Biochemist: How does an antibody grip a surface where greasy side chains lie among charged ones that prefer to stay in water? That is the problem posed by this putative snRNP Sm-like protein from the TACK group.

The target is: MSSAMRYLAKSMNGSVLVILKNGVYVRGILKSYDNHLNLILDNAEEIMEGNAKKLGKRVLIRGDNVIAISTQKIEIGEEE

The starting antibody Fv is: VH: QVQLQESGPGLVKPSQTLSLTCSFSGFSLTEKYIVVGWIRQPSGKGLEWLAYINWKDRKLYNPSLKSRLTISKDTSKNQVSLKITSVTAADTAVYFCARSFFLTINYWGQGTLVTVSS VL: DIQMTQSTSSLSASVGDRVTITCRASQRIDAALAWYQQKPGKAVKLLIYYTSILQSGVPSRFSGSGSGTDYTLTISSLQQEDFATYFCQQHLEYPQTFGQGTKLEIK

Co-folded model of the target and the binder:
């Protein structure tokens, strides 16, 4: 198992930040992944500069659009 | 579009308090995940992060400057301010206001030079 | 804190050259690395974030690569306007920390 897959396995049912092309971020609860980084996120929010919108209860993120996945809180005040 | 403009005193005497104001447009500090803060650069040296403030009024200060820093915001005026107490010649630098989005600093002001001299 | 090191403080090159600037982190930063361009009297400009994503409006001659602790900025064909100081920055965690800068000068 690659270190990337081990990282995702530890992140199951936790909040993740997915970095997509063109400066788009998606934050949601990681519910599923595969070896191609196709992801299922619950309660996802699409975030881009100056705009945020909810994407619905459950969404699929295609792996070919994923640049990076973070499980660390990277914003001030998210340590709660 | 997004613009940030620093305003400062130019010259400050040692032991006094340095006060800086950043006026910005094209966004509001009420927007989620937006952080505004201050970075400085002494002449011929690297960039040093000073303080950041977010939309929830949460603050982060560079521990190397200890408790000399105070950051505040006025959301209605689109302004962020920084105070540095007990200044010395080591505080002489160009001071930048910057906007961070997920820790990436995507917009910077032009910078304002502050010189600490007797 | 994560220390960022740019081992080269200045670099001389000519218009048309391919230029590579390096940056090393004191620990793994999981590709969370940005590059900035600084010219005197001008606002600092974000070029690249997350190692390889070009900020909107940045020319395609700029590219970034790297992983773990070792990262590079490449300018594929240097233009007159590219003579500036370039900083790397880790954006994995606060406080954001910067490399010392690499000044790119006309040969």
């Amino acid at each position: 198992m690659s270190s990337a897959m081990r990282y995702l396995a530890k992140s199951m049912n936790g909040s993740v930040l997915v970095i997509l092309k063109n400066g788009v971020y998606v934050r949601g609860i990681l519910k599923s992944y595969d070896n191609h980084l196709n992801l299922i996120l619950d309660n996802a929010e699409e975030i881009m500069e100056g705009n945020a919108k909810k994407l619905g209860k459950r969404v699929l993120i295609r792996g070919d659009n994923v640049i990076a996945i973070s499980t660390q809180k990277i914003e001030i005040g998210e340590e709660e | 579009q997004v613009q940030l403009q620093e305003s400062g005193p130019g010259l400050v005497k040692p032991s006094q308090t340095l006060s800086l104001t950043c006026s910005f447009s094209g966004f509001s500090l009420t927007e989620k995940y937006i952080v505004v803060g201050w970075i400085r650069q002494p002449s011929g040296k690297g960039l040093e992060w000073l303080a950041y403030i977010n939309w929830k009024d949460r603050k982060l200060y560079n521990p190397s400057l200890k408790s000399r820093l105070t950051i505040s915001k006025d959301t209605s005026k689109n302004q962020v301010s920084l105070k540095i107490t007990s200044v010395t010649a080591a505080d002489t630098a160009v001071y930048f206001c910057a906007r961070s989005f997920f820790l990436t600093i995507n917009y910077w002001g032009q910078g304002t030079l502050v010189t600490v001299s007797s | 804190d994560i220390q960022m090191t740019q081992s080269t403080s200045s670099l001389s090159a000519s218009v048309g050259d391919r230029v590579t600037i390096t940056c090393r982190a004191s620990q793994r930063i999981d590709a969370a690395l940005a590059w900035y361009q600084q010219k005197p009297g001008k606002a600092v400009k974000l070029l690249i974030y997350y190692t390889s994503i070009l900020q909107s409006g940045v020319p395609s001659r700029f590219s970034g690569s790297g992983s773990g602790t070792d990262y590079t900025l490449t300018i594929s064909s240097l233009q007159q306007e590219d003579f500036a100081t370039y900083f790397c920055q880790q954006h994995l965690e606060y406080p954001q920390t910067f490399g010392q800068g690499t000044k790119l000068e006309i040969k």

Structural biologist: Every structure and binding outcome here comes from computation, not measurement. Numbering runs sequentially along each chain. Binder residues are called heavy or light, and the rest are the target's. Each design is compared with the template, the best so far.

Biochemist: Take heavy F102L with light S52Q. The phenylalanine, in CDR-H3, rests against target L17, Y25, I47 and I74; the serine, in CDR-L2, has no steady partner. Does this design lose affinity?

Structural biologist: No, it gains predicted affinity and becomes the template. Leucine keeps those contacts except L17, and glutamine reaches I67. Either swap could be responsible.

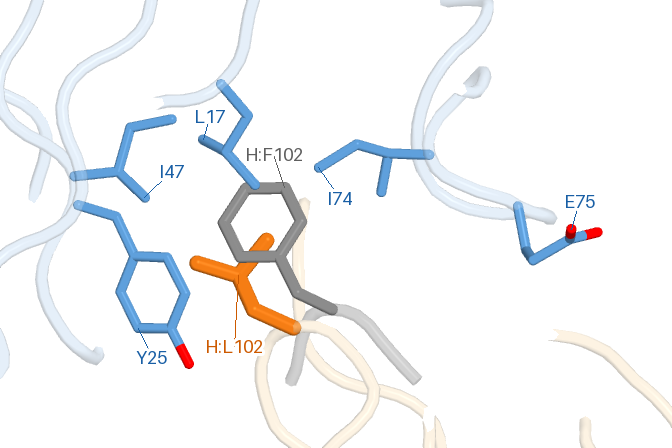
Heavy F102L, with the old side chain gray, the new one orange, and target L17, Y25, I47, I74 and E75 blue. Throughout, dashed lines are the polar contacts of just the one model drawn; some don't hold up in repeat predictions, and the text doesn't count them.

Biochemist: Light I53, in CDR-L2, touches target G23 and I67. Summarise the consequence of light I53V.

Structural biologist: Reduced binding is predicted, so isoleucine stays. Valine holds I67 but not G23, and light Y50 loses A68, although light L92 gains Q72. One carbon shorter, valine probably fills the space less well.

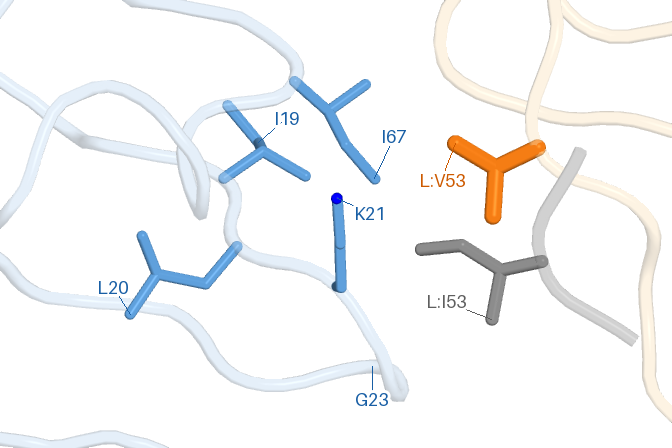
Light I53V near target I19, K21, G23 and I67.

Biochemist: Suppose heavy L102F restores the ring where leucine meets target Y25, I47 and I74. What happens?

Structural biologist: Binding is expected to weaken, so leucine stays. The ring touches the same residues, leaving the cause unclear, but this single swap shows that leucine itself is favored here.

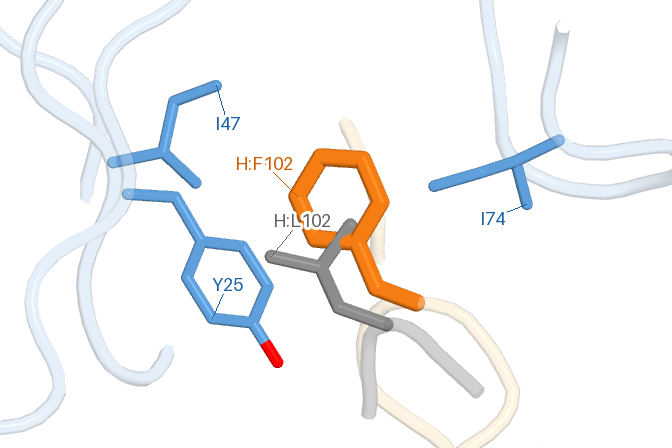
Heavy L102F beside target Y25, I47 and I74.

Biochemist: Light Y49, in the framework, grazes target G23 and Y25, while light L92, in CDR-L3, grazes Q72. Does light Y49K with light L92T hold on more tightly?

Structural biologist: Seemingly not; its modelled grip loosens, and neither swap is kept. Lysine hydrogen-bonds to Y25, threonine still brushes Q72, and light Y50 loses A68. The new bond may not repay the cost of taking lysine's charge out of water, though threonine could also matter.

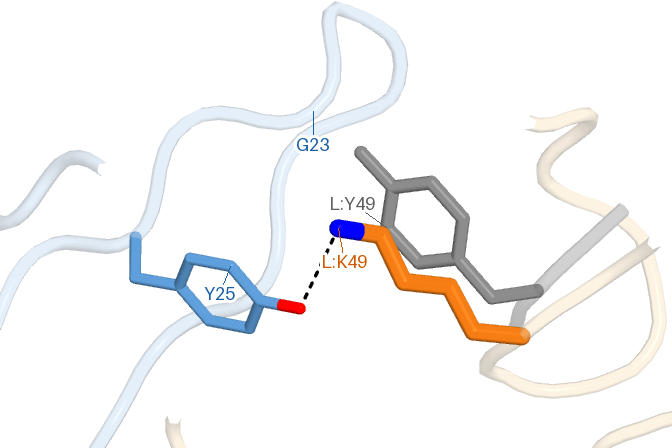
Light Y49K beside target G23 and Y25.

Biochemist: Heavy K56, in CDR-H2, has no lasting contact, and light Q52 leans on target I67. Does heavy K56N with light Q52W lose affinity?

Structural biologist: No, predicted affinity is about the same, and the template stands. Asparagine finds no partner, and tryptophan only skims I67. The pose shifts, bringing heavy K32 and heavy Y33 to E45 while the light chain loses A68 and G23. Those changes may cancel.

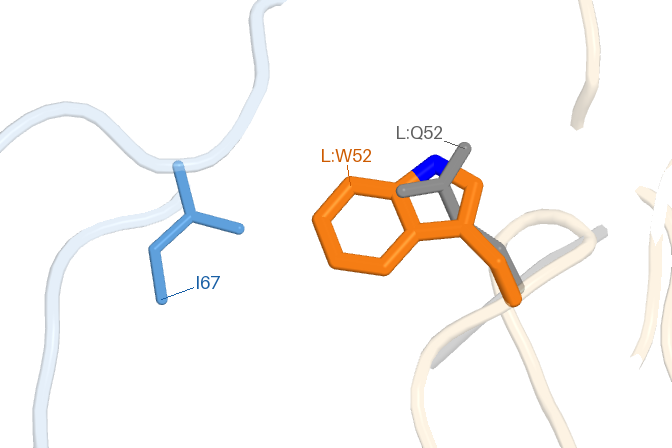
Light Q52W near target I67, with the old binder laid onto the new pose.

Biochemist: Heavy E31, in CDR-H1, just reaches target G50, and heavy L102 meets Y25, I47 and I74. Summarise heavy E31N combined with heavy L102F.

Structural biologist: Essentially unaltered binding is computed, so neither is adopted. Asparagine hydrogen-bonds to the backbone of M48, E49 and G50, and phenylalanine adds L17. Since heavy L102F alone is unfavorable, those backbone bonds plausibly compensate.

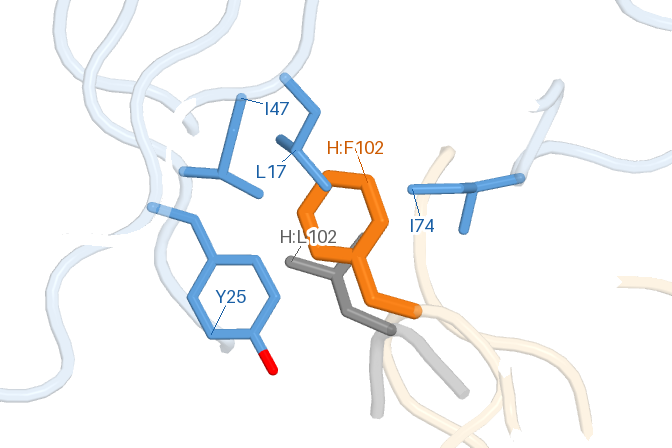
Heavy L102F among target L17, Y25, I47 and I74.

Biochemist: Suppose heavy V35G and light Y50W come together. The valine, in CDR-H1, touches target I76; the tyrosine, in CDR-L2, covers I19, Y25 and A68. What happens?

Structural biologist: Binding is predicted to improve, and both enter the template. Tryptophan covers the same patch and hydrogen-bonds to Y25, while glycine makes no steady contact. The pose shifts: heavy K56 bonds to the G77 backbone, heavy L60 moves from I76 to I74, and heavy L102 trades I74 for L17. The broader ring may suit the patch, or removing valine may let the chains resettle.

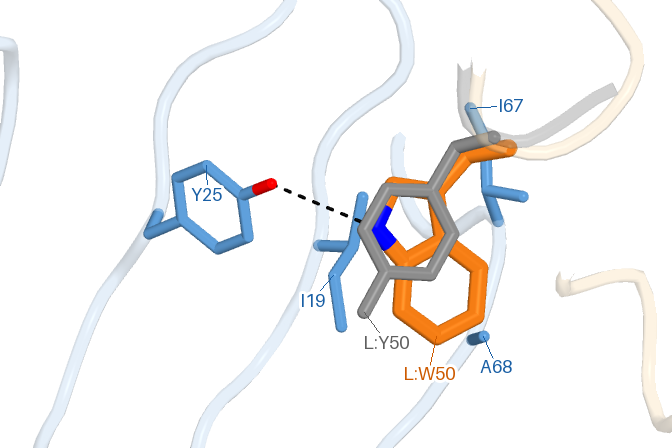
Light Y50W with target I19, Y25, I67 and A68.

Biochemist: Heavy N54, in CDR-H2, now brushes target I74, and heavy L102 lies against L17 and Y25. Does heavy N54I with heavy L102Y grip more tightly?

Structural biologist: Seemingly not; the predicted hold weakens, and both are dropped. Isoleucine reaches I76 and tyrosine adds I47, but heavy L60 loses I74. The added bulk may disturb neighboring packing, though I cannot assign that to one swap.

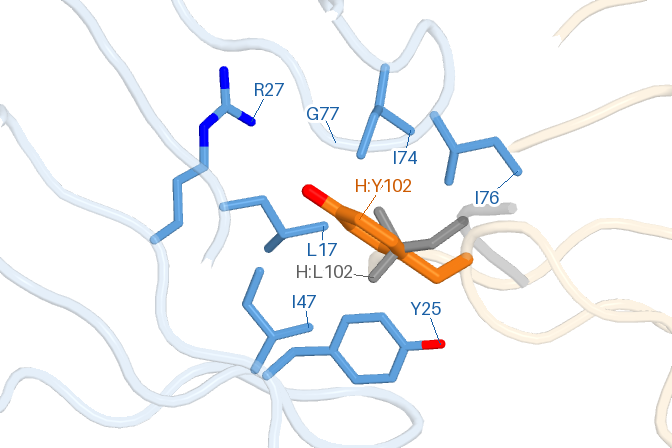
Heavy L102Y near target L17, Y25, I47, I74 and I76.

Biochemist: Heavy L103, in CDR-H3, sits against target E75. Does heavy L103G lose affinity?

Structural biologist: No, computed affinity rises, making this the template. Glycine hardly reaches E75, and heavy K56 settles against G77. Removing a greasy group from beside a carboxylate may help, as may glycine's backbone freedom.

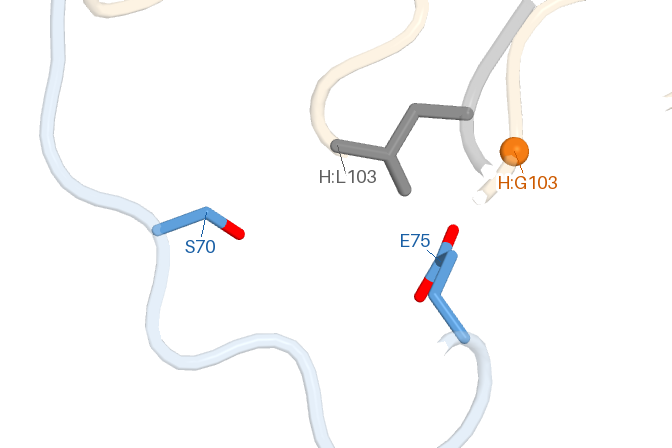
Heavy L103G beside target S70 and E75.

Biochemist: Heavy R58, in CDR-H2, touches target I74 and forms a salt bridge with E79; light Y49 skims G23 and Y25. Summarise heavy R58Y with light Y49L.

Structural biologist: Reduced binding, by prediction, so the template stands. The new tyrosine contacts I74 and E79 but cannot pair charges, and leucine only grazes Y25. The missing salt bridge is a plausible cause, though losing the light-chain ring may contribute.

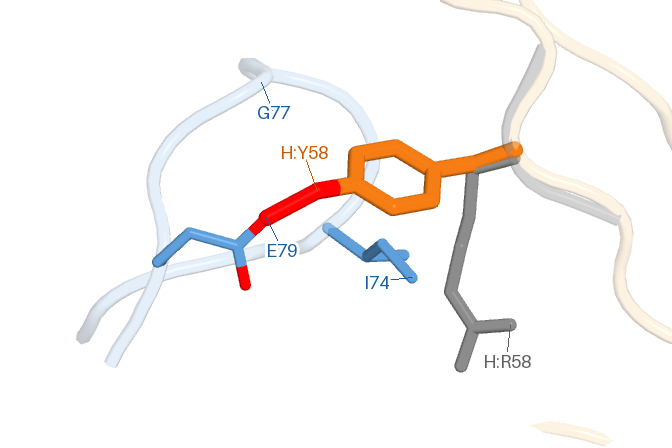
Heavy R58Y with target I74, G77 and E79.

Biochemist: Suppose heavy L102Y comes alone, replacing a leucine that now touches target Y25 and E75. What follows?

Structural biologist: Binding would probably weaken, the predictions say, so leucine remains. Tyrosine adds L17, I47, I74 and a hydrogen bond to E78. However, heavy R58 loses its E79 bridge, heavy L60 loses I74, and heavy Y33 loses I76. The ring seems to gain contacts at its neighbors' expense.

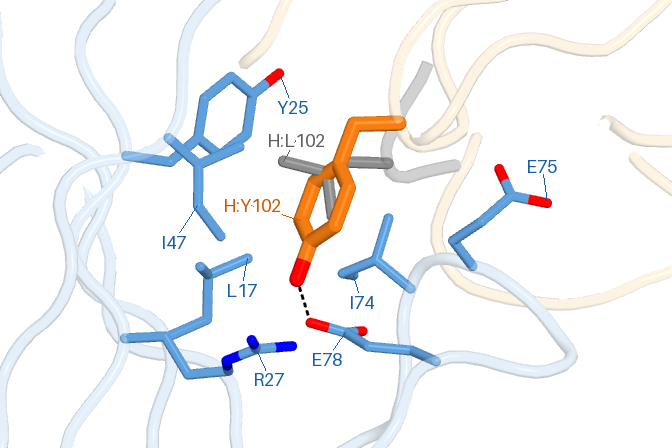
Heavy L102Y among target L17, Y25, I47, I74, E75 and E78.

Biochemist: Heavy K32, in CDR-H1, lies near the similarly positive target R27, and light Q52 touches I67. Does heavy K32R with light Q52A hold more tightly?

Structural biologist: Apparently not; the modelled grip slackens, and neither is kept. Arginine bridges to E45 but remains near R27, while alanine falls short of I67. With the repulsion unresolved, the bridge may not make up for that lost contact.

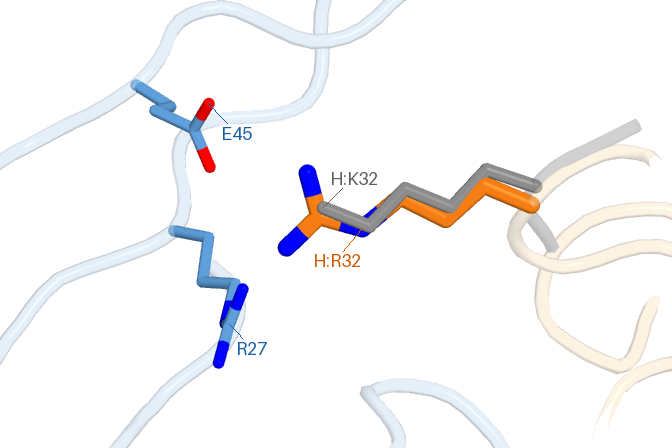
Heavy K32R near target R27 and E45.

Biochemist: Light W50 covers target I19, Y25 and A68 and hydrogen-bonds to Y25. Does light W50M lose affinity?

Structural biologist: Yes, the predicted loss is large, so tryptophan stays. Methionine retains only I19; heavy F101 also loses Y25, and heavy R58 its E79 bridge. A thin, flexible chain probably cannot replace a broad ring with a hydrogen-bond donor.

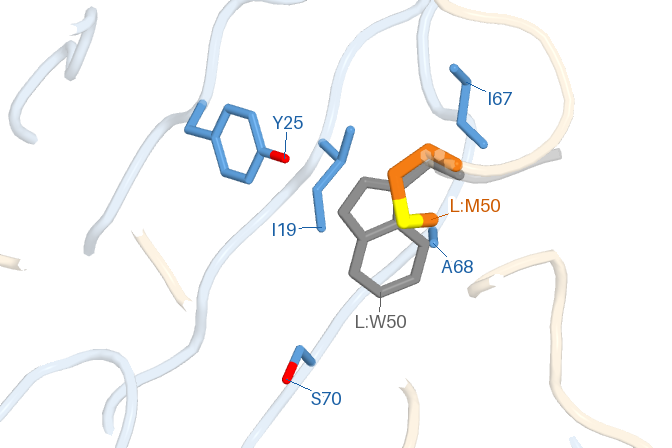
Light W50M with target I19, Y25, I67 and A68.

Biochemist: Heavy N106, in CDR-H3, hydrogen-bonds to target E49. Summarise the effect of heavy N106R.

Structural biologist: Predicted binding is about unaltered, and asparagine stays. Arginine forms a salt bridge with E49 and a hydrogen bond to Y25. The cost of ordering and dehydrating its long side chain may offset both.

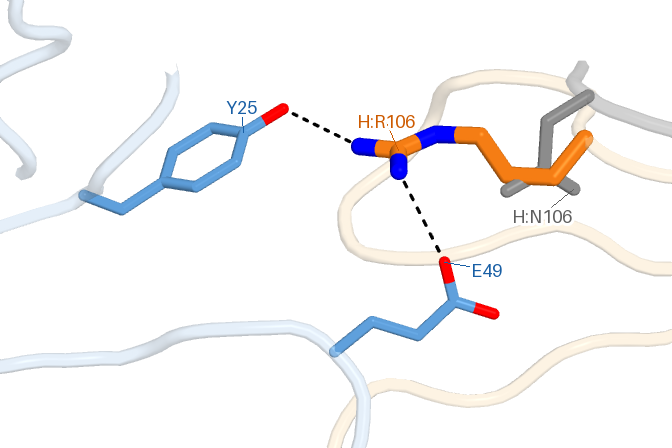
Heavy N106R beside target Y25 and E49.

Biochemist: Suppose heavy F101I joins heavy L102Y in CDR-H3. The phenylalanine lies across target Y25, M48 and E49, and the leucine meets Y25 and E75. What happens?

Structural biologist: Binding is expected to weaken greatly, so both are dropped. Isoleucine touches I47 and E49 but misses Y25 and M48, while tyrosine adds L17, I47 and I76. Despite new polar contacts elsewhere, heavy R58 loses its E79 bridge and heavy N106 its E49 bond. Heavy L102Y alone costs less, suggesting that the ring of heavy F101 matters.

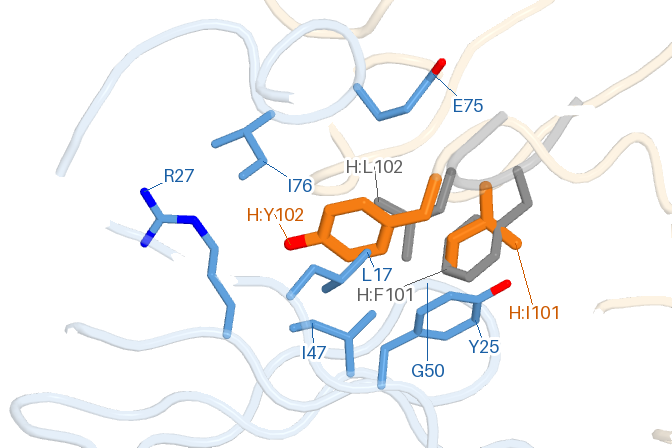
Heavy F101I and L102Y among target L17, Y25, I47, E75 and I76.

Biochemist: Light I53 contacts target G23 and I67, and light L92 makes a backbone hydrogen bond with Q72. Does light I53Y with light L92I hold more tightly?

Structural biologist: Seemingly not; the computed grip loosens sharply, and the template stands. The backbone bond survives, but tyrosine trades G23 for K21, and light Q52 loses I67. The ring may be too bulky here, although the two swaps are not separated.

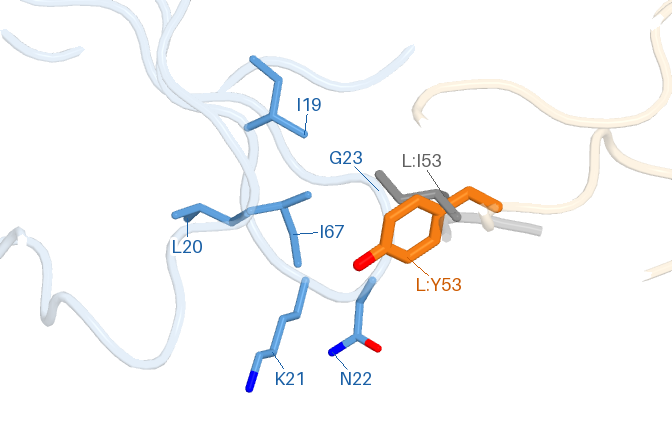
Light I53Y near target K21, G23 and I67.

Biochemist: Heavy W55, in CDR-H2, spans target E75, I76 and G77, while light Q52 meets I67. Does heavy W55H with light Q52Y lose affinity?

Structural biologist: Yes, predicted affinity falls, and neither is kept. Tyrosine still meets I67, but histidine has no steady partner, heavy K56 loses G77, and heavy Y33 loses I76. That suggests, without proving it, that the smaller ring cannot support this stretch of the target.

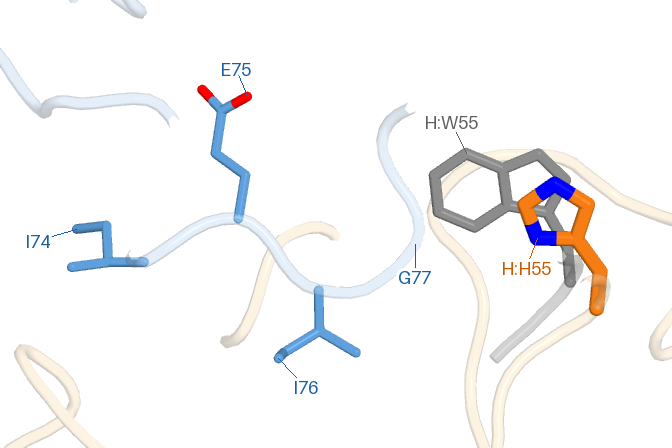
Heavy W55H beside target I74, E75, I76 and G77.

Biochemist: Which design is best overall?

Structural biologist: The one carrying heavy V35G, F102L and L103G with light Y50W and S52Q. It is predicted to bind far better than the start, with moderate confidence in the modelled interface.

Its sequence is: VH: QVQLQESGPGLVKPSQTLSLTCSFSGFSLTEKYIGVGWIRQPSGKGLEWLAYINWKDRKLYNPSLKSRLTISKDTSKNQVSLKITSVTAADTAVYFCARSFLGTINYWGQGTLVTVSS VL: DIQMTQSTSSLSASVGDRVTITCRASQRIDAALAWYQQKPGKAVKLLIYWTQILQSGVPSRFSGSGSGTDYTLTISSLQQEDFATYFCQQHLEYPQTFGQGTKLEIK

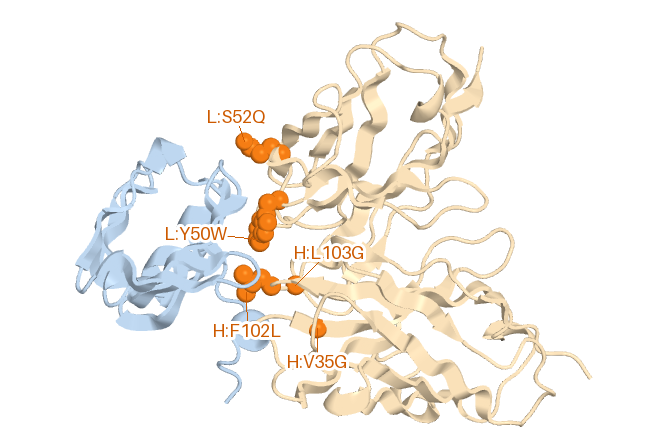
The whole final complex, with the target pale blue, the binder pale orange, and side chains that differ from the start as orange spheres.

Biochemist: So what does this target want from a binder?

Structural biologist: The predictions favor aromatic cover around target Y25, from tryptophan at light 50 and probably phenylalanine at heavy 101. Nearby they prefer leucine at heavy 102, glycine at heavy 103 beside E75, and isoleucine at light 53 against G23 and I67. Less certainly, because the evidence comes from paired swaps, they favor tryptophan at heavy 55 along E75 to G77, arginine at heavy 58 opposite E79, and a side chain at light 52 long enough to reach I67.

They disfavor rings at heavy 102, methionine at light 50 and shortening light 53. Extra contacts or salt bridges do not reliably raise predicted affinity, especially when they displace existing ones.